# Side-chain replacements in a minibinder for O-acetyl-ADP-ribose deacetylase

The target is O-acetyl-ADP-ribose deacetylase.

Target sequence: MKHIEILMGDITRVKADAIVNAANPVMLGGGGVDGAIHRAAGPELLAECRKVKAVNGVRCPFGQARITPAGQLQAKYVIHAVGPVYHREDNPQALLHSAYEQACELALENHCHSIAFPAISCGAYGFPHQEAAEIALAVCAQEKFSQLTIRFYLFEPPLLRIFQQALTTLFT

Starting binder sequence: MERLLTDEEKKEIIGFVEDLMEAEYRRMYASGDKRPRVSGAAARFIRPADYAALYAALETMTEEEAQEFLEELRRELDRQ

Modelled complex:
């Protein structure tokens, strides 16, 4: 798949039109990659997140995505995608699928040509890594997203290998 | 003086809660030990994964209450 690459690297240091944040539903920061993105983007990112409409404290429900300016990151936008907490959902697969799909749709709607992804829900949210990779790549491989350059930036070699193998399998 | 938390302090606490979530899940699935080990006030936020409730609690939490909660989270992390 020409438009999808799996890379080892720090997503906070890359150049892209959009950088995807593995966000929580309140969108006011957290741990893991969310914390790293907020630290690298500077306080402007949190200020932009506070402008997103909240309903009962929720800015972005599980399975959805929102877009903001990117602060000091080397990107036009941060796309805040909220994947499921695996063990709390009846159908976490559908929510993870929706989070990736909405992130790619927001990138297209905002005239992005490239998008950088972390592995959504694979940290504290506990999504099994093989299944998460298969869902992510199945979404990204859809024809409607073929004009986006899609790059996954992963830190851990076992997770990188799982995503690489899933991409290879998808083409065979 | 009972001051409320800054945004950075709230993010730090959420990070500890998420670290504890990850530690519990990794142990349960890697080892096959399904017994929950996190207890007390920390368990109240981890198992529901209700971020809106957690943030609401943090909005009214004083610095002193946050220190007590952080000490509990650190104790629970050390037990993992």
């Amino acid at each position: 798949m020409k438009h999808i690459e799996i890379l080892m690297g720090d997503i906070t240091r890359v150049k892209a039109d959009a950088i995807v944040n593995a966000a929580n539903p309140v969108m006011l920061g957290g741990g893991g990659v969310d914390g790293a993105i907020h630290r690298a983007a500077g306080p402007e990112l949190l200020a932009e997140c506070r402008k997103v409409k909240a309903v009962n404290g929720v800015r972005c429900p599980f399975g959805q995505a929102r877009i903001t300016p990117a602060g000091q990151l080397q990107a036009k936008y941060v796309i805040h995608a909220v994947g499921p907490v695996y063990h709390r959902e009846d159908n976490p697969q559908a929510l993870l699928h929706s989070a990736y799909e909405q992130a790619c749709e927001l990138a297209l709607e905002n005239h992005c040509h490239s998008i950088a992804f972390p592995a959504i829900s694979c940290g504290a949210y506990g999504f099994p890594h093989q299944e998460a990779a298969e869902i992510a790549l199945a979404v990204c491989a859809q024809e409607k997203f073929s004009q986006l350059t899609i790059r996954f930036y992963l830190f851990e070699p076992p997770l990188l290998r799982i995503f690489q193998q899933a991409l290879t399998t998808l083409f065979t | 003086m009972e001051r409320l938390l800054t945004d950075e302090e709230k993010k730090e606490i959420i990070g500890f809660v998420e670290d504890l979530m990850e530690a519990e899940y990794r142990r349960m699935y890697a080892s096959g030990d399904k017994r929950p080990r996190v207890s007390g006030a920390a368990a109240r936020f981890i198992r529901p994964a209700d971020y809106a409730a957690l943030y609401a609690a943090l909005e009214t939490m004083t610095e002193e209450e946050a220190q007590e909660f952080l000490e509990e989270l650190r104790r629970e992390l050390d037990r993992q």

All structures and binding outcomes here are computed predictions, not laboratory measurements.

## I14L

My read on I14L is a large predicted loss in affinity. In the starting design, Ile14 on the binder's first helix rests against target Gly30. With leucine, the binder has no reliable modelled pose. The two side chains differ only in branching, so the lost contact alone says little about why.

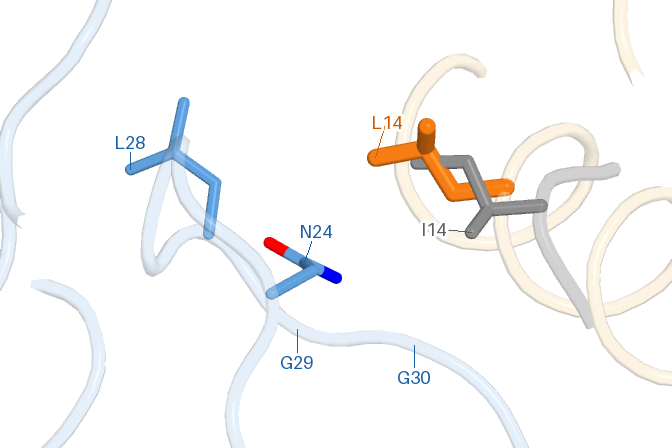
I14L near target Gly29 and Gly30, with the old side chain gray, the new one orange and target residues blue. In every panel, a dashed line is a polar contact in that particular model; the text counts only contacts that most of the models share.

## I14A and Y55M

For this binder, I14A with Y55M is predicted to hinder binding severely. Alanine shortens the side chain facing target Gly30. Methionine replaces Tyr55 on the third helix, which lies against target Val26 and Leu28 and hydrogen-bonds to the backbone of Leu28 and Gly29. No dependable pose emerges, and either replacement could be responsible.

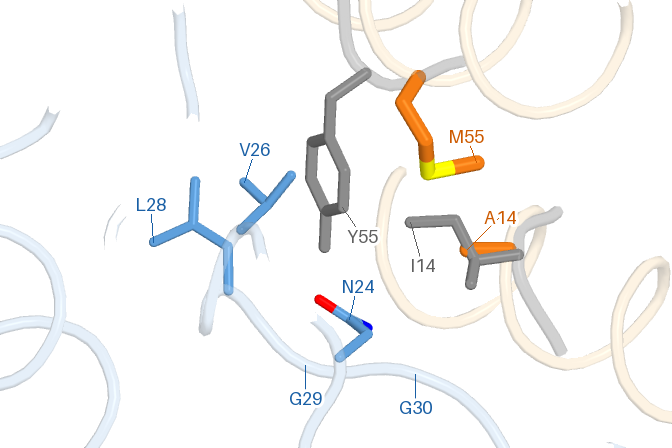
I14A and Y55M laid onto the earlier pose, near target Val26, Leu28, Gly29 and Gly30.

## D7E

If D7E is applied, predicted binding falls sharply. Binder Asp7, on the first helix, touches target Leu46 and forms a salt bridge with Arg50. Glutamate keeps the charge but only grazes Arg50, which suggests that this pairing depends on side-chain length too.

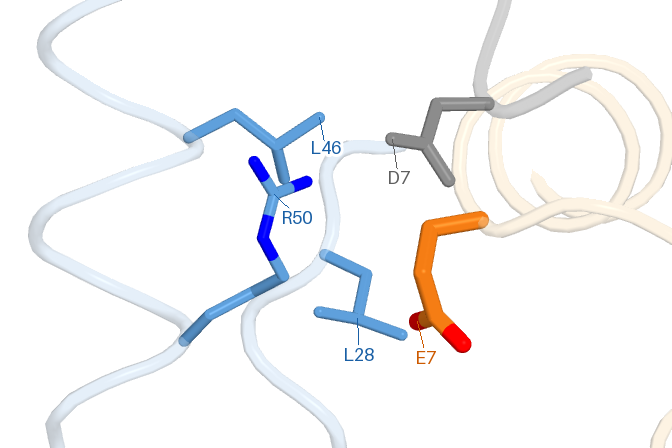
D7E near target Leu46 and Arg50.

## M21H and Y55L

I read M21H with Y55L as a large loss in predicted affinity. Binder Met21, on the first helix, leans on target Ala124. Histidine is stiffer and more polar, while leucine at 55 lacks tyrosine's ring and hydroxyl. The candidate has no convincing pose, and the two effects cannot be separated.

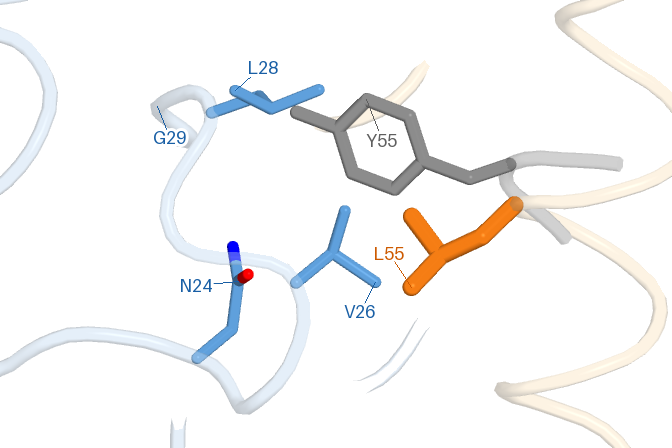
Y55L laid onto the earlier pose, near target Val26, Leu28 and Gly29.

## K11E and E18D

Together, K11E and E18D are expected to hinder binding badly. On the binder's first helix, Lys11 meets target Gly29, while Glu18 hydrogen-bonds to the Gly31 backbone and touches Ala124. The candidate finds no trustworthy pose. The reversed charge at 11, the shorter reach at 18, or both may be the cause.

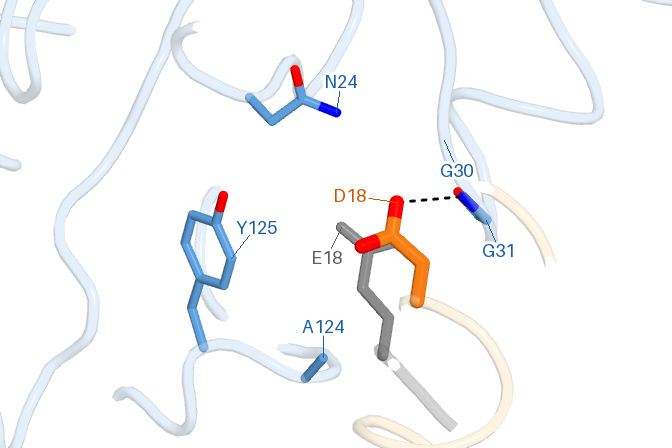
E18D near target Gly30, Gly31 and Ala124.

## R47N

With R47N, modelled binding drops steeply. Arg47, on the binder's second helix, makes a backbone hydrogen bond with target Arg88. Asparagine has the same backbone atoms, yet the pose becomes uncertain, so that contact does not readily explain the result.

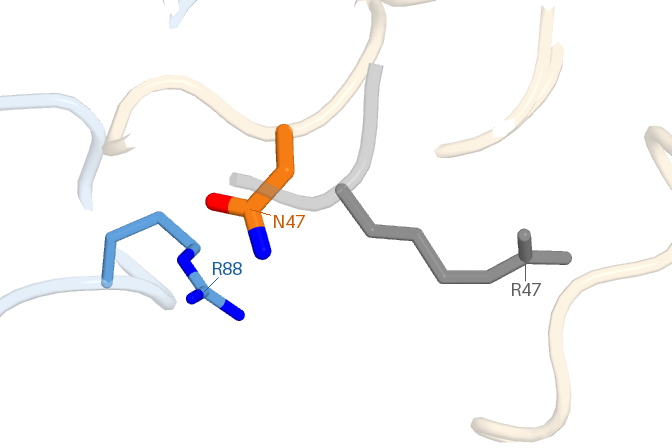
R47N laid onto the earlier pose, near target Arg88.

## K11M

My read on K11M is a predicted gain in affinity. Like lysine, binder Met11 touches target Gly29, but it also reaches His38. Elsewhere, binder Tyr25 picks up target Val85. A long, uncharged side chain probably settles against this surface more easily than one whose charged tip prefers water. K11M is carried forward as the running best.

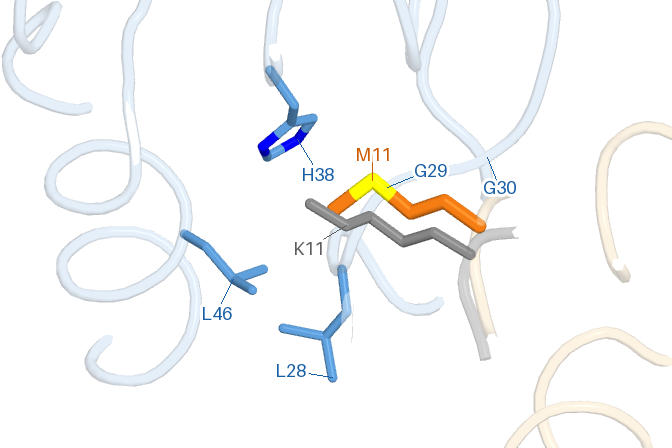
K11M near target Gly29, His38 and Leu46.

## V38L

For this binder, V38L is predicted to be roughly binding-neutral. The position lies in a binder loop, where neither valine nor leucine keeps a lasting hold on the target. The running best retains Val38.

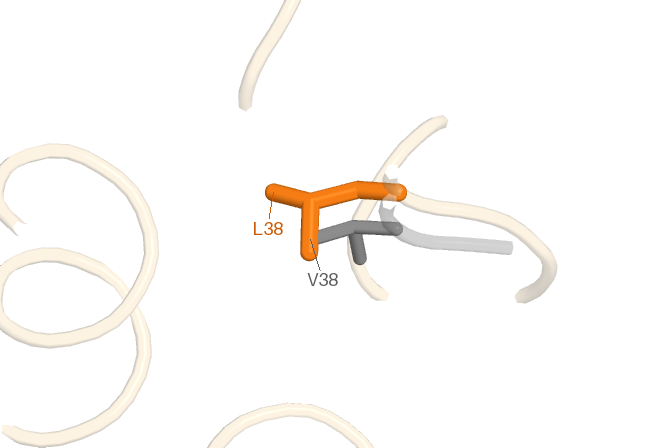
V38L, with no target residue close enough to draw.

## I14L and E18N

If I14L and E18N are applied, predicted binding stays about flat. Binder Leu14 keeps the contact with target Gly30. Asn18 touches Gly31 but gives up glutamate's hydrogen bond and its contact with Ala124.

Other contacts shift in both directions. Binder Met11 gains target Gly30, and binder Tyr25 trades Val85 for a hydrogen bond to the Gly126 backbone. Binder Tyr51 and Tyr55 lose hydrogen bonds to target Tyr125 and Leu28 respectively, and binder Glu22 nears the like charge of target Glu156.

Leucine at 14, so costly in the starting design, is tolerated alongside Met11 and Asn18, so its effect seems to depend on context. Neither replacement is kept.

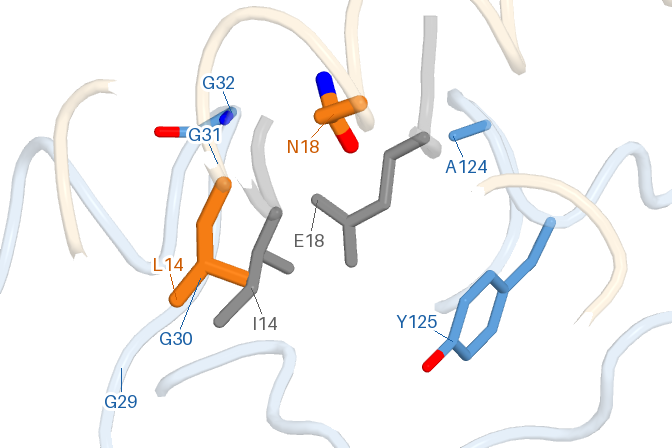
I14L and E18N near target Gly30, Gly31 and Ala124.

## E18Q and R47E

I read E18Q with R47E as a large predicted loss. Binder Gln18 preserves glutamate's contacts with target Gly31 and Ala124. Glu47, however, loses the backbone hydrogen bond and only brushes target Arg88, while binder Tyr51 loses its hydrogen bond to target Tyr125. Given R47N, position 47 is the likelier cause, though this candidate does not isolate it.

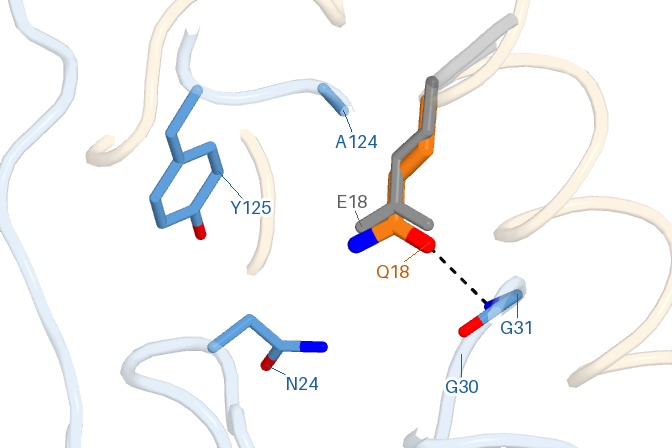
E18Q near target Gly31 and Ala124.

## Y29L and A49G

Y29L with A49G is computed to hinder binding strongly. Tyr29, on the binder's first helix, lies against target His87, whereas leucine makes no lasting contact. In a binder loop, Ala49 touches target Val85 and Arg88, but glycine merely skims Phe62 and Arg88. Binder Tyr25 also loses Val85. This whole patch appears to loosen, with neither replacement singled out.

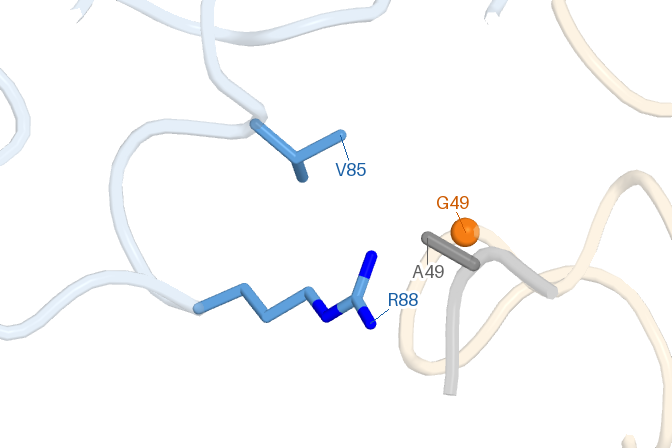
A49G near target Val85 and Arg88.

## I46V

Apply I46V, and predicted binding hardly moves. Ile46, on the binder's second helix, has no persistent target contact, and valine only flicks against target Arg88. The position seems peripheral, and Ile46 stays.

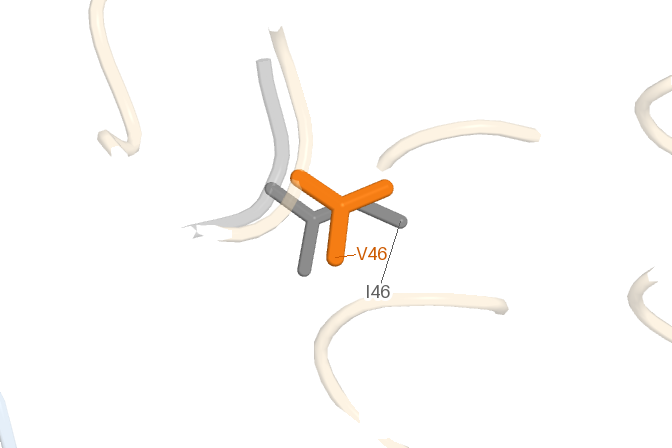
I46V, with no target residue close enough to draw.

## A23E

My read on A23E is no real difference in predicted affinity. Although it sits on the binder's first helix, neither alanine nor glutamate engages the target steadily, so the new charge probably has no partner there. The running best is unchanged.

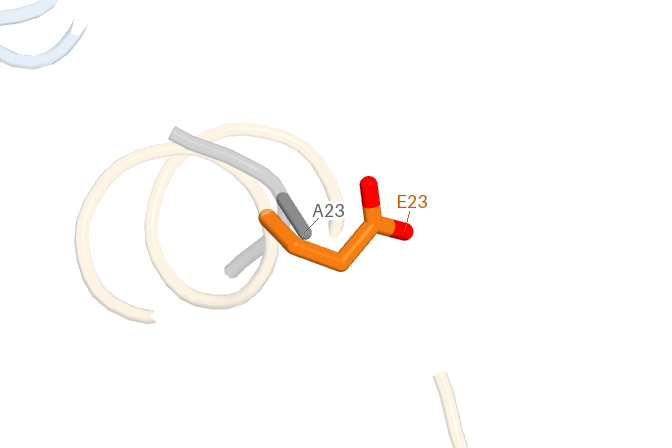
A23E, with no target residue close enough to draw.

## M21H

For this binder, M21H alone is predicted to hinder binding severely. In the running best, Met21 nestles against target Tyr125. With histidine, no reliable pose remains. A rigid, polar ring seems a poor substitute for a flexible, nonpolar chain here, and may also account for part of the earlier loss with M21H and Y55L.

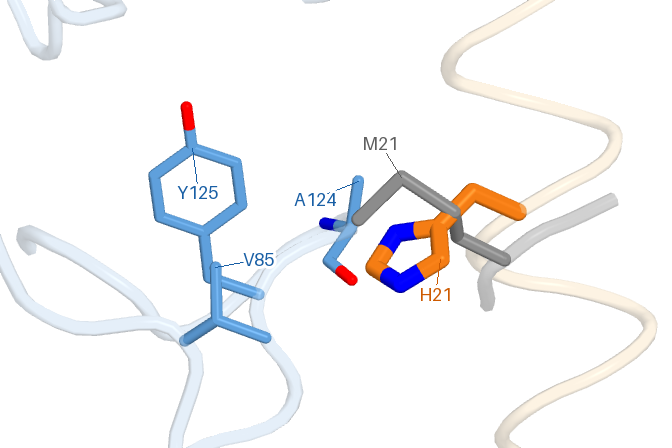
M21H near target Val85, Ala124 and Tyr125.

## I14T and Y29N

If I14T and Y29N are applied, predicted binding goes up. Binder Thr14, branched like isoleucine but smaller, still meets target Gly30. Asn29 exchanges tyrosine's packing against target His87 for hydrogen bonds to His87 and the Gly126 backbone, and binder Met28 now rests on His87.

Asparagine's amide can make polar contacts that leucine could not, which may explain the gain, but the credit belongs to the pair. Both replacements join K11M in the running best.

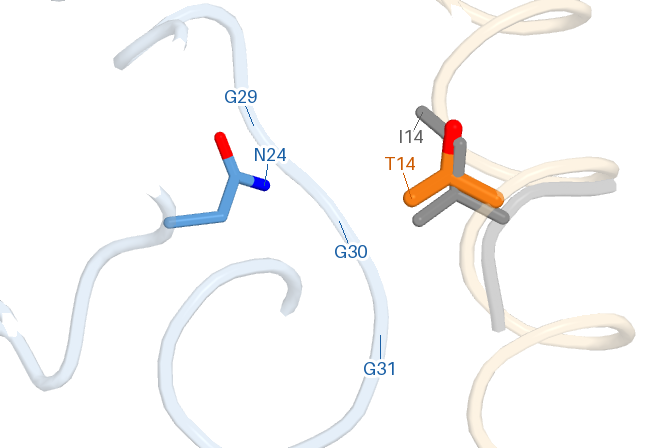
I14T near target Gly29, Gly30 and Gly31.

## E18T and Y51L

I read E18T with Y51L as a large drop in predicted affinity. Binder Thr18 keeps the hydrogen bond to target Gly31 but loses Ala124. On the third helix, binder Tyr51 spans target Asn24, Pro25 and Tyr125 and hydrogen-bonds to the last of these, whereas leucine reaches only Asn24.

Binder Pro48 gains target Val85, but binder Thr14, Met21 and Tyr25 slip from target Gly30, Tyr125 and His87 respectively. The smaller side chains probably leave this region underfilled. Neither is kept.

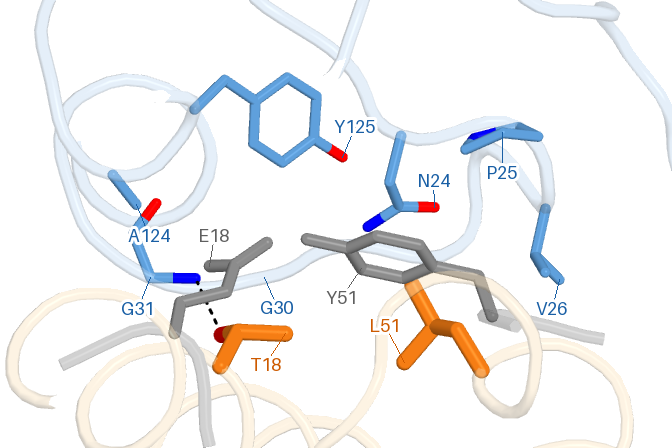
E18T and Y51L near target Asn24, Pro25, Gly31, Ala124 and Tyr125.

## M21A

M21A is expected to hinder binding greatly. Binder Met21 now lies against target Val85 and Tyr125, and alanine holds neither. Binder Glu18 also loses target Ala124, and binder Tyr25 loses Val85 and Tyr125. Taken with M21H, this suggests that the position needs both reach and nonpolar character, and that it supports its neighbours.

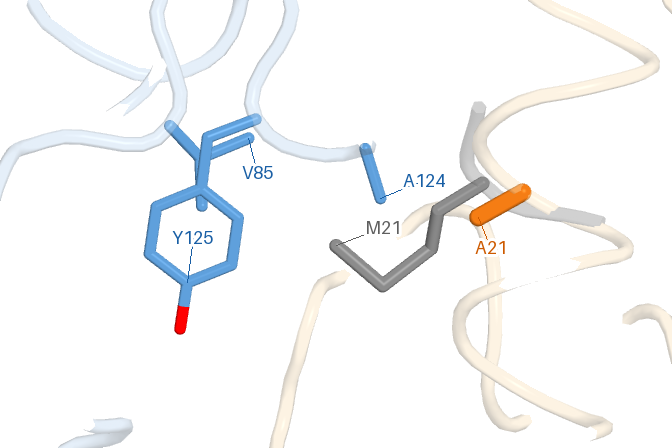
M21A near target Val85, Ala124 and Tyr125.

## The overall best

The best design carries K11M, I14T and Y29N. It is predicted to bind far better than the start, with a confidently modelled interface.

Final binder sequence: MERLLTDEEKMEITGFVEDLMEAEYRRMNASGDKRPRVSGAAARFIRPADYAALYAALETMTEEEAQEFLEELRRELDRQ

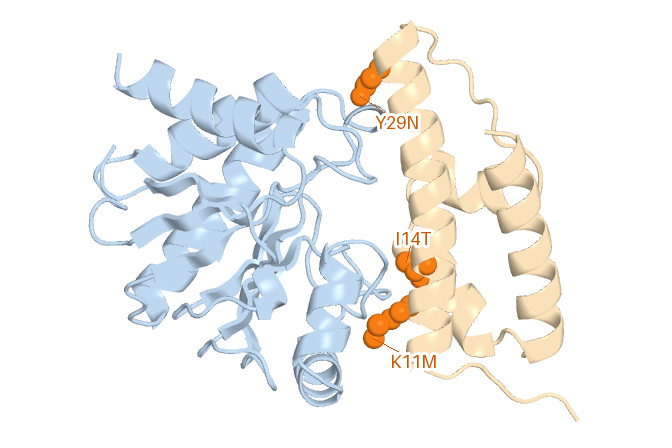
The whole final complex, with the target pale blue, the binder pale orange and the side chains that differ from the start as orange spheres.

## What this target wants from a binder

Along the binder's first helix, the predictions favor a short acidic side chain at 7 for target Arg50. They favor methionine at 11, against target Gly29, His38 and Leu46, and at 21, against Val85 and Tyr125. Threonine at 14 and asparagine at 29 are favored as a pair, the former beside target Gly30 and the latter hydrogen-bonding to His87 and Gly126. Glutamate at 18 reaches target Gly31 and Ala124, though asparagine is tolerated alongside Leu14. Binder Tyr25 covers target Val85, His87, Tyr125 and Gly126 but is never varied.

Further along the binder, the predictions favor keeping Arg47, for reasons the contacts leave unclear, and Ala49 beside target Val85. They also favor tyrosines at 51 and 55, which combine packing with hydrogen bonds to target Tyr125 and the Leu28–Gly29 backbone. The evidence for 49, 51 and 55 comes only from paired replacements.

The single replacements to avoid are glutamate at 7, histidine or alanine at 21, asparagine at 47 and, in the starting context, leucine at 14. Those tried at binder positions 23, 38 and 46, which have little or no target contact, make little predicted difference.